# Tuning a minibinder against an Asp23/Gls24 family protein

The target, an Asp23/Gls24 family protein from Anaerococcus or possibly one domain of it: MANNFRNGQVRIANEILDQLAIRASEEINGVHTPQANDNKLNISQNGPKSTVSQVDGKLHVNLIVNLDKNVNVKKTVKDIQENVVRVIESMTGLRVSRVNVDVPKLVF

The starting binder, 78 residues long: MMSKRETLRELARLMRRIIALAMRLADVPPSSSEARRLRREIRRAARRFLSLGIKPSTLEVENKKGRVVTVAFERPGQ

Modelled complex:
Amino acid sequence: MANNFRNGQVRIANEILDQLAIRASEEINGVHTPQANDNKLNISQNGPKSTVSQVDGKLHVNLIVNLDKNVNVKKTVKDIQENVVRVIESMTGLRVSRVNVDVPKLVF
Amino acid sequence: MMSKRETLRELARLMRRIIALAMRLADVPPSSSEARRLRREIRRAARRFLSLGIKPSTLEVENKKGRVVTVAFERPGQ
């Protein structure tokens, strides 16, 4: 049984939550991230993007990520979803009811 | 230099600390010496949080009496 009592409420700006979701997705092996020494062929390469919204007191996270072509996409998406839930819920106490992950391309 | 996993853990630690400090601040008189100390600790933690690459933004806590504390994550100065 949980022994936590909330003495109040916490409201976190969506910009913080977006950045946390992005960082959590970047922790997963195979998620493409921009780096200072990226190949010149990837000059405009973008890392993960996130839109977080709150519905009925729960968080919905929409992520757009590019993945390395060599990863198992289904497993990697599941790992992303699980890690995003873990990070946000442990950090904020808010519940995440939905994590959508869109993978528009695989990066060669 | 910190790894991605280490950075995420530090962000989590700082967020939990900031929330806890802000809740305490909401429970003390605003002009008290404890309030001044808490604001200083919050500012220090928020600067550390921002330094890990989070863009400027905010969070709020509200205690059960309805007192609200807003924490702004912004660089010191102007």
């Amino acid at each position: 049984m949980a022994n936590n009592f909330r003495n109040g409420q916490v409201r976190i700006a969506n910009e913080i939550l977006d950045q946390l979701a992005i960082r959590a997705s970047e922790e997963i092996n195979g998620v493409h991230t921009p780096q200072a020494n990226d190949n010149k062929l990837n000059i405009s390469q973008n890392g993960p993007k996130s839109t977080v919204s709150q519905v009925d007191g729960k968080l919905h996270v929409n992520l757009i990520v590019n993945l390395d072509k060599n990863v198992n996409v289904k497993k990697t998406v599941k790992d992303i979803q699980e890690n995003v839930v873990r990070v946000i819920e442990s950090m904020t106490g808010l519940r995440v009811s939905r994590v959508n992950v869109d993978v528009p391309k695989l990066v060669f | 230099m910190m790894s991605k996993r280490e950075t995420l853990r530090e962000l989590a630690r700082l967020m939990r600390r900031i929330i806890a400090l802000a809740m305490r601040l909401a429970d003390v008189p605003p002009s008290s010496s404890e309030a001044r100390r808490l604001r200083r600790e919050i500012r220090r933690a928020a600067r550390r949080f921002l330094s890990l690459g989070i863009k400027p933004s905010t969070l709020e806590v509200e205690n059960k009496k309805g007192r609200v504390v807003t924490v702004a994550f912004e660089r010191p100065g102007q």

The site combines a target strand, Gln9 to Ile12, with a helical surface that includes Ile16, Gln19, Arg23, Glu27 and Met91. The binder's first strand pairs with the target strand through backbone hydrogen bonds, while its first helix and the loop after its second helix rest against the helical surface.

All structures here are predicted, and the binding verdicts are computed from them rather than measured.

## Design 1

Q: Is mutating binder arginine 5 to asparagine affinity-enhancing, affinity-reducing or affinity-neutral?

A: Affinity-reducing, by prediction. In the first helix, Arg5 only grazes target Glu27, whereas Asn5 makes a backbone hydrogen bond to it. Losing a positive charge near that acidic residue may outweigh the new bond. The starting design stays.

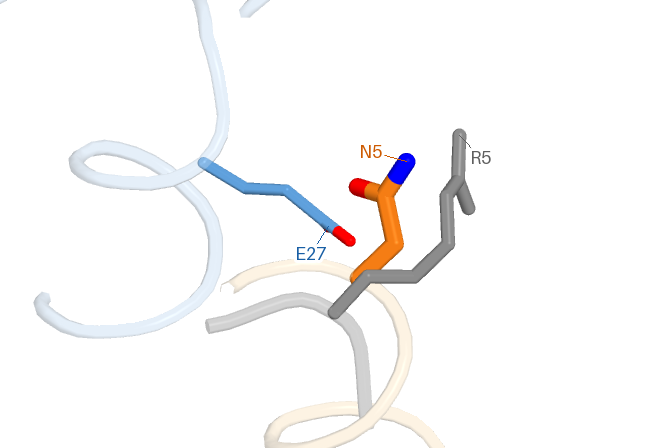
Arginine 5 to asparagine beside target Glu27, with the old side chain gray, the new one orange and the target blue. Only one of the repeated predictions is pictured each time, with dashes for its possible hydrogen bonds; the discussion ignores those that don't recur across predictions.

## Design 2

Q: With binder alanine 46 to serine, lysine 55 to glycine and threonine 58 to serine, is binding tightened or loosened?

A: Loosened, the prediction suggests. Position 46, in the second helix, has no lasting target contact either way, and strand position 58 keeps its backbone bond to target Ala13. In the loop, Gly55 loses the lysine's backbone bond and packing with target Gln19, and binder Lys64 stops packing against target Asn7. The loop is a plausible culprit, but the three mutations come together, and all are dropped.

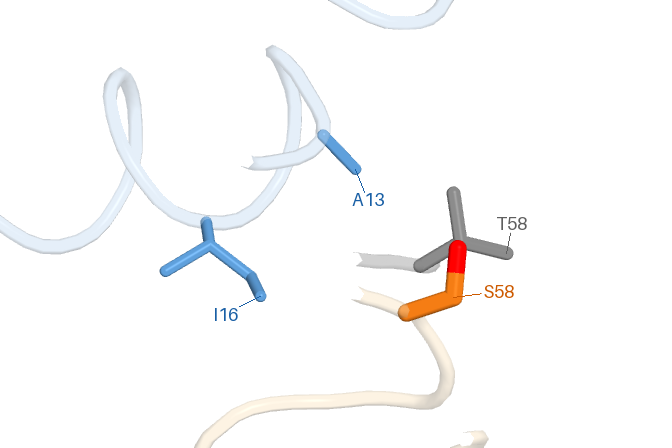
Threonine 58 to serine, with target Ala13 and Ile16.

## Design 3

Q: What would you expect binder methionine 23 to phenylalanine to do to binding strength, if anything?

A: It is predicted to strengthen it. Met23, in the first helix, touches only target Gly8, while Phe23 spans target Asn7, Gly8 and Val10. Binder Ile19 also gains contact with target Thr92. The broad ring probably covers this patch more fully than a slender methionine. Phe23 is carried forward.

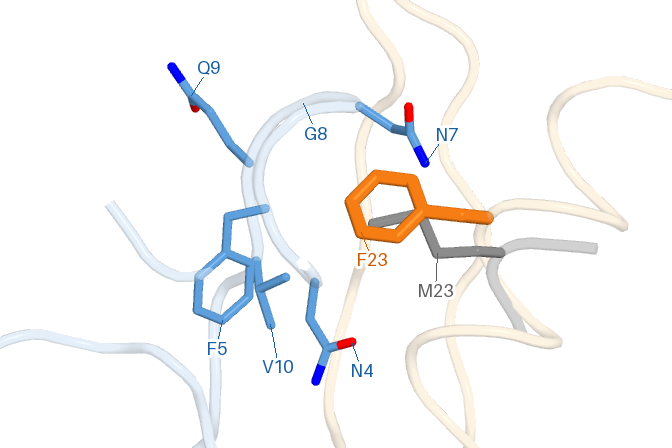
Methionine 23 to phenylalanine, with target residues including Asn7, Gly8 and Val10.

## Design 4

Q: Does binder serine 57 to glycine enhance affinity, reduce it or leave it alone?

A: It enhances predicted affinity. Ser57, in the first strand, rests against target Ile16, which Gly57 hardly reaches, and binder Leu8 picks up contact with target Ala24. The local contacts do not explain the gain, though glycine's backbone freedom might help the strand settle. Gly57 joins Phe23 in the best design so far.

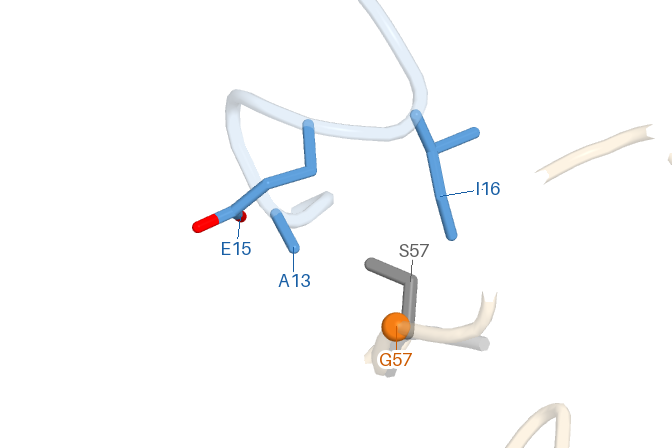
Serine 57 to glycine, with target Ala13, Glu15 and Ile16.

## Design 5

Q: Does binder leucine 11 to isoleucine tighten or loosen binding?

A: It loosens it, as modelled. This first-helix position keeps its contact with target Arg23 and adds target Met91, but binder Phe49, in the second helix, loses target Ile16. Isoleucine branches closer to the backbone than leucine, and the altered shape may disturb how the helices sit. Leu11 stays.

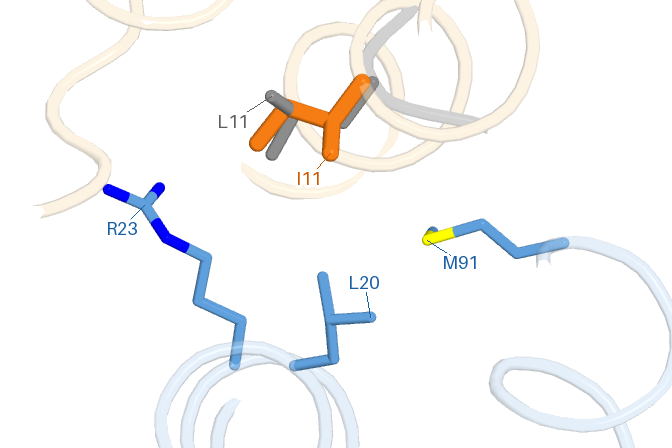
Leucine 11 to isoleucine, with target Leu20, Arg23 and Met91.

## Design 6

Q: What, if anything, should binder isoleucine 54 to phenylalanine do to binding strength?

A: Weaken it, the prediction says. Loop residue Ile54 lies against target Gln19 and Arg23, and the ring also reaches target Leu20. However, binder Leu8 loses target Arg23 and Ala24, and binder Phe49 loses target Ile16. The extra bulk seems to gain one contact at the expense of others, so Ile54 remains.

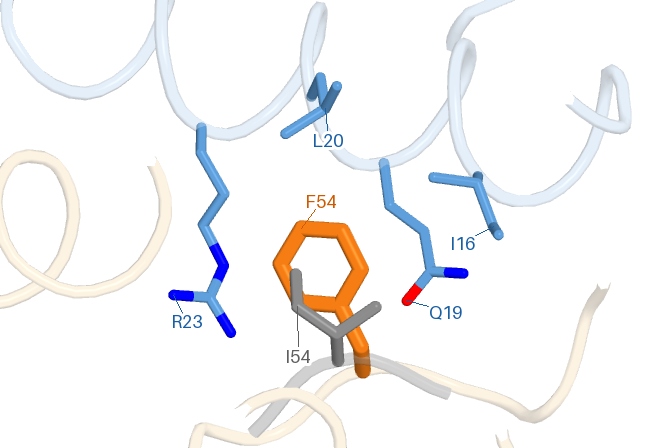
Isoleucine 54 to phenylalanine, with target Ile16, Gln19, Leu20 and Arg23.

## Design 7

Q: How would you categorise binder leucine 59 to glutamate: affinity-enhancing, affinity-reducing or affinity-neutral?

A: Strongly affinity-reducing, by prediction. This strand position still touches target Ile12, but the binder shifts on the target. Its Leu8 loses target Ala24, and its Gly53 loses a backbone bond to target Arg23. Pressing a charged group against a hydrophobic side chain probably costs it water with little in return. The mutation is discarded.

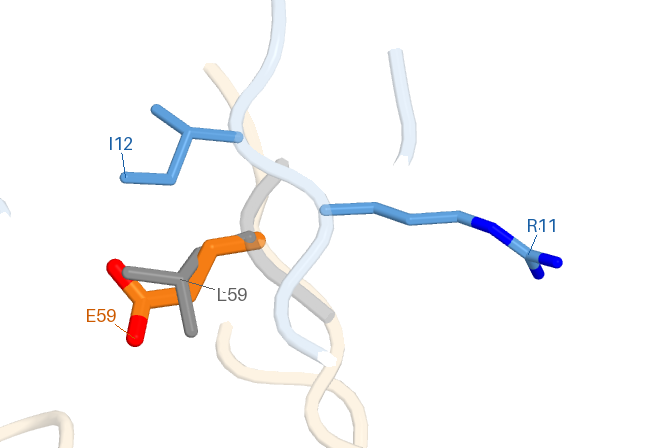
Leucine 59 to glutamate, with target Arg11 and Ile12.

## Design 8

Q: With binder threonine 58 to serine alone, is binding tightened or loosened?

A: Seemingly neither, in the prediction. The bond to target Ala13 runs between backbones, so serine makes it too. This suggests that the loss in design 2 comes from the other mutations, although the surrounding sequence now differs. The best design so far keeps Thr58.

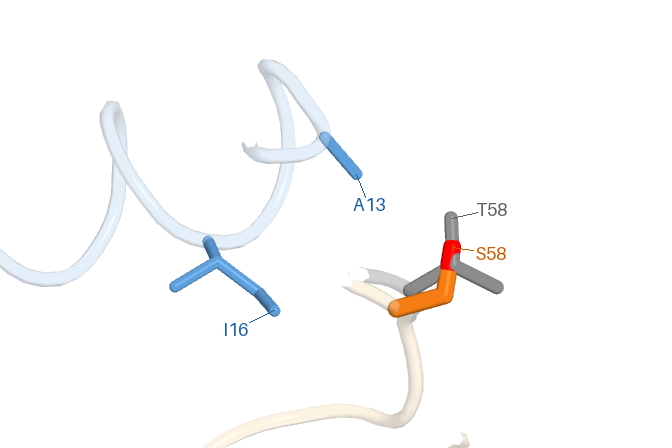
Threonine 58 to serine, with target Ala13 and Ile16.

## Design 9

Q: What would you expect binder lysine 55 to glutamate to do to binding strength?

A: Probably nothing, going by the prediction. Both residues lie against target Gln19 and make a backbone hydrogen bond to it. Charge therefore seems to matter little at this loop position, provided contact with that glutamine survives. The mutation is not adopted.

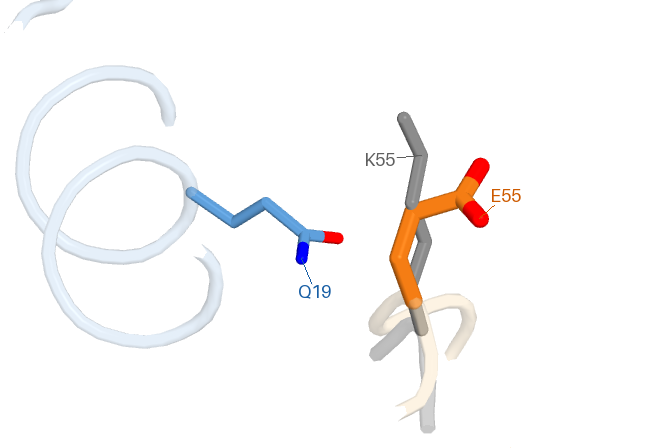
Lysine 55 to glutamate, with target Gln19.

## Design 10

Q: Is binder leucine 8 to threonine affinity-enhancing, affinity-reducing or affinity-neutral?

A: Affinity-reducing, as computed. From the first helix, Leu8 touches target Arg23, Ala24, Glu27 and Val87. Thr8 keeps only the last two and hydrogen-bonds to target Glu27, which also gains a salt bridge from binder Arg5. Binder Ile19 loses target Thr92. The new polar links apparently cannot replace leucine's broad hydrophobic packing, and Leu8 stays.

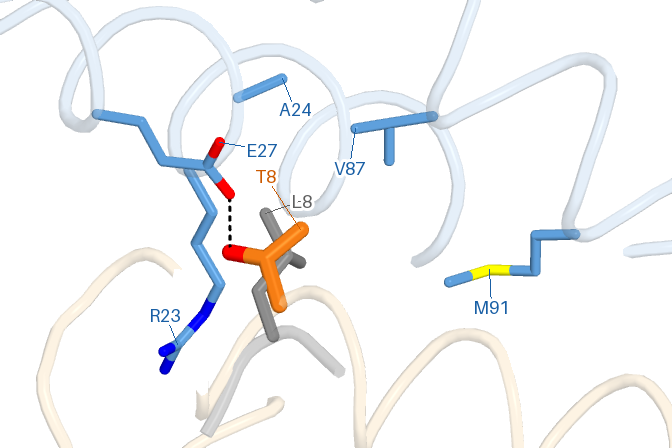
Leucine 8 to threonine, with target Arg23, Ala24, Glu27, Val87 and Met91.

## Design 11

Q: With binder isoleucine 54 to leucine, does binding tighten or loosen?

A: It is predicted to loosen. Both side chains meet target Gln19 and Arg23, so the contacts offer no explanation. With size unchanged, isoleucine's particular branching may suit this loop better. Ile54 is retained.

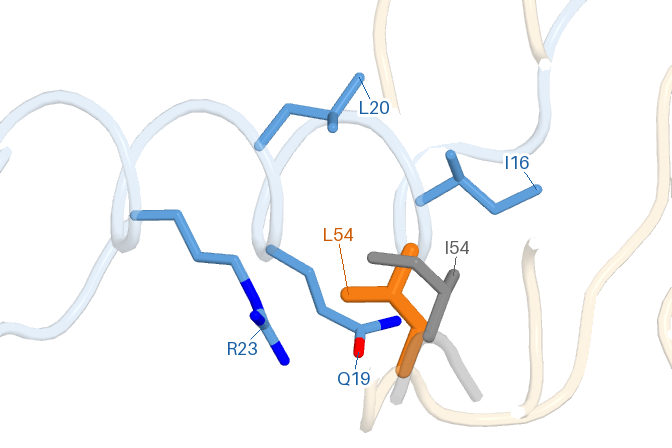
Isoleucine 54 to leucine, with target Ile16, Gln19, Leu20 and Arg23.

## Design 12

Q: How, if at all, should binder leucine 11 to tyrosine change binding strength?

A: It is expected to weaken it greatly. Leu11 touches only target Arg23, while Tyr11 also hydrogen-bonds to it and reaches target Leu20 and Met91. Binder Leu8 trades target Ala24 for Met91, and binder Met15 and Arg16 both lose that methionine. The large ring probably displaces its helix's existing packing. Leu11 is kept.

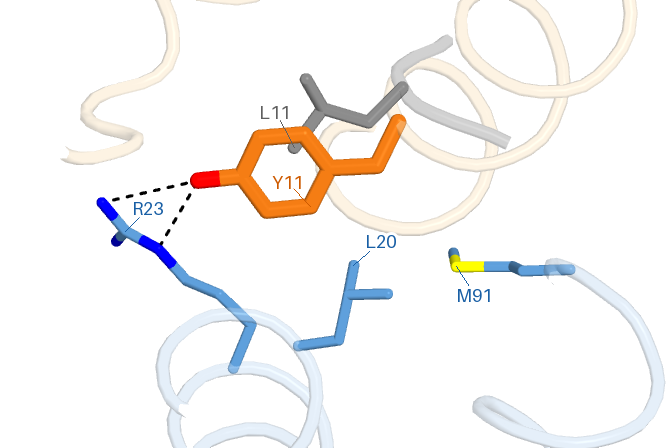
Leucine 11 to tyrosine, with target Leu20, Arg23 and Met91.

## Design 13

Q: Would you class binder isoleucine 54 to serine as affinity-enhancing, affinity-reducing or affinity-neutral?

A: Affinity-reducing, in the model. Ile54 nestles against target Gln19 and Arg23, whereas Ser54 merely brushes target Ile16 and Arg23. A small polar side chain likely leaves this space underfilled. Isoleucine stays, having outperformed larger, equal-sized and smaller replacements.

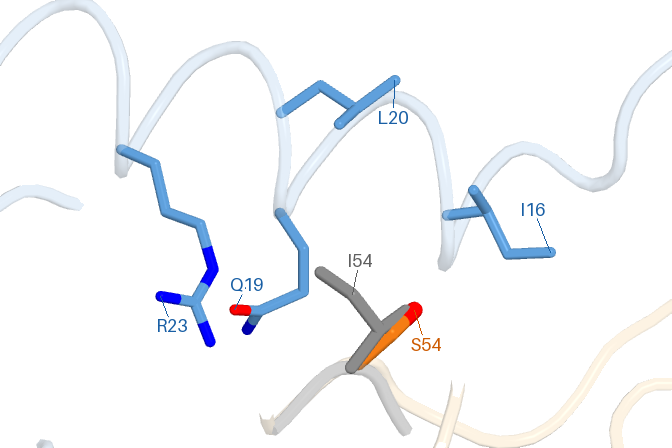
Isoleucine 54 to serine, with target Ile16, Gln19, Leu20 and Arg23.

## Design 14

Q: Is binding tightened or loosened by binder phenylalanine 73 to tyrosine?

A: Loosened, by the look of the prediction. Either ring reaches target Ile16 from the second strand, but binder Ile19 loses target Thr92. The added hydroxyl may be poorly accommodated in hydrophobic surroundings, though the contacts do not establish this. Phe73 remains.

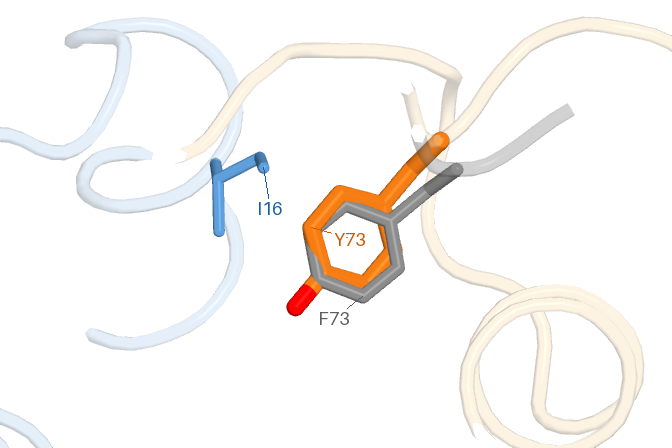
Phenylalanine 73 to tyrosine, with target Ile16.

## Design 15

Q: What would you expect binder lysine 55 to proline, leucine 59 to methionine and lysine 65 to arginine to do to binding strength together?

A: They are predicted to strengthen it. Pro55 gives up the backbone bond to target Gln19 but still lies against it and adds target Glu15. Met59 keeps target Ile12 and extends to target Val10. Loop position 65 makes no lasting target contact before or after, and binder Ile54 gains target Ile16.

Proline may stiffen the loop, and flexible methionine may cover more of the strand's hydrophobic face, but no single mutation can be credited. All three enter the best design so far.

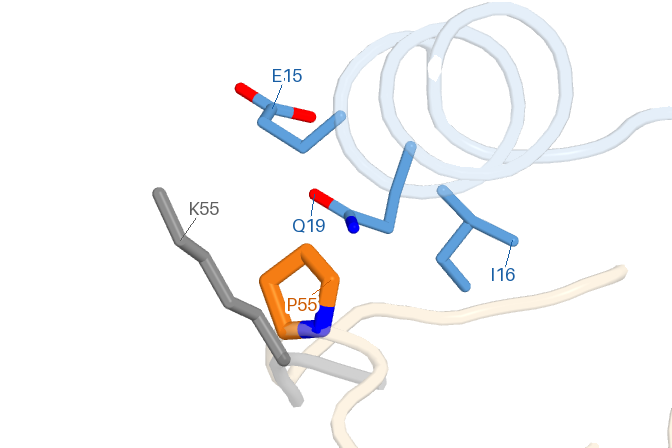
Lysine 55 to proline, with target Glu15, Ile16 and Gln19.

## Design 16

Q: Does binder leucine 11 to valine enhance affinity, reduce it or leave it unchanged?

A: It sharply reduces predicted affinity. Val11 touches target Met91 but loses leucine's contact with target Arg23. Valine is shorter and less favorable in helices, and the isoleucine and tyrosine results also suggest that leucine's particular shape matters here. Leu11 stays.

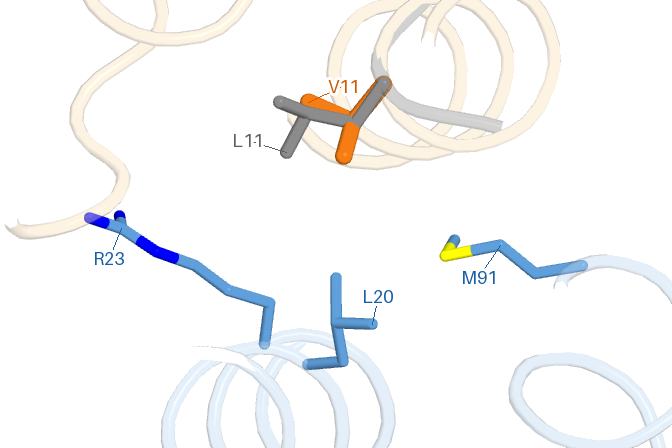
Leucine 11 to valine, with target Leu20, Arg23 and Met91.

## Design 17

Q: With binder alanine 12 to glycine, is binding tightened or loosened?

A: Seemingly neither, as modelled. Ala12, in the first helix, rests on target Met91. Gly12 scarcely reaches it, but binder Leu8 now touches that methionine and may compensate. Ala12 is retained.

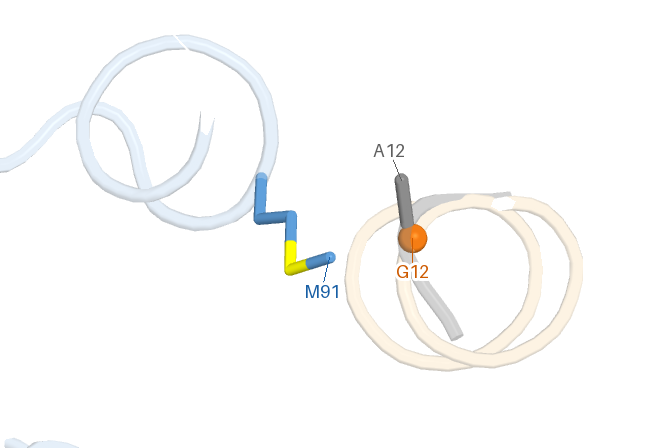
Alanine 12 to glycine, with target Met91.

## What the target wants

The overall best is design 15, whose predicted binding is far better than the start's. It carries methionine 23 to phenylalanine, serine 57 to glycine, lysine 55 to proline, leucine 59 to methionine and lysine 65 to arginine.

Its sequence: MMSKRETLRELARLMRRIIALAFRLADVPPSSSEARRLRREIRRAARRFLSLGIPPGTMEVENKRGRVVTVAFERPGQ

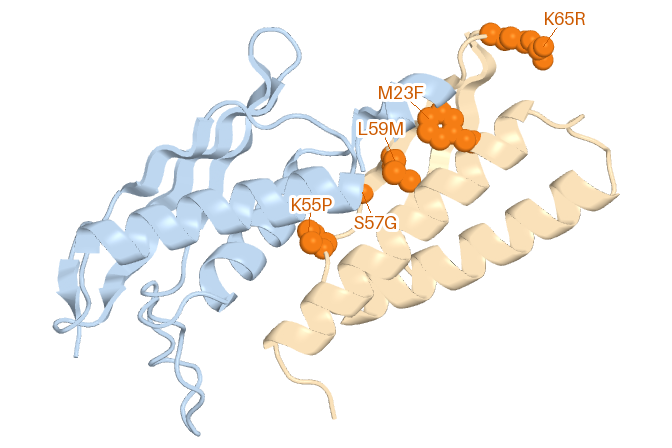
The final complex, with the target pale blue, the binder pale orange and the side chains that differ from the start as orange spheres.

The predictions favor a paired strand flanked by closely fitted hydrophobic side chains. Binder Thr58, Glu60 and Glu62 make backbone bonds to target Ala13, Arg11 and Gln9, and both glutamates form salt bridges with target Arg11. Nearby, the preferred binder residues are glycine at 57, a hydrophobic side chain at 59 against target Ile12, and phenylalanine at 23 over target Asn7, Gly8 and Val10.

On the helical surface, the predictions favor binder Leu8 and Leu11 against target Arg23, binder Ile54 against target Ile16 and Gln19, and binder Phe73 joining Phe49 on target Ile16. Binder Met15 and Arg16 cover target Met91. Binder position 55 accepts either charge, or proline in the combination tried, each of which keeps contact with target Gln19.

They disfavor glutamate at binder position 59, small polar residues at 8 or 54, a hydroxyl on the ring at 73, larger rings or altered branching at 11 and 54, asparagine at 5, and possibly glycine at 55. An added contact often fails to improve predicted binding when packing is lost elsewhere.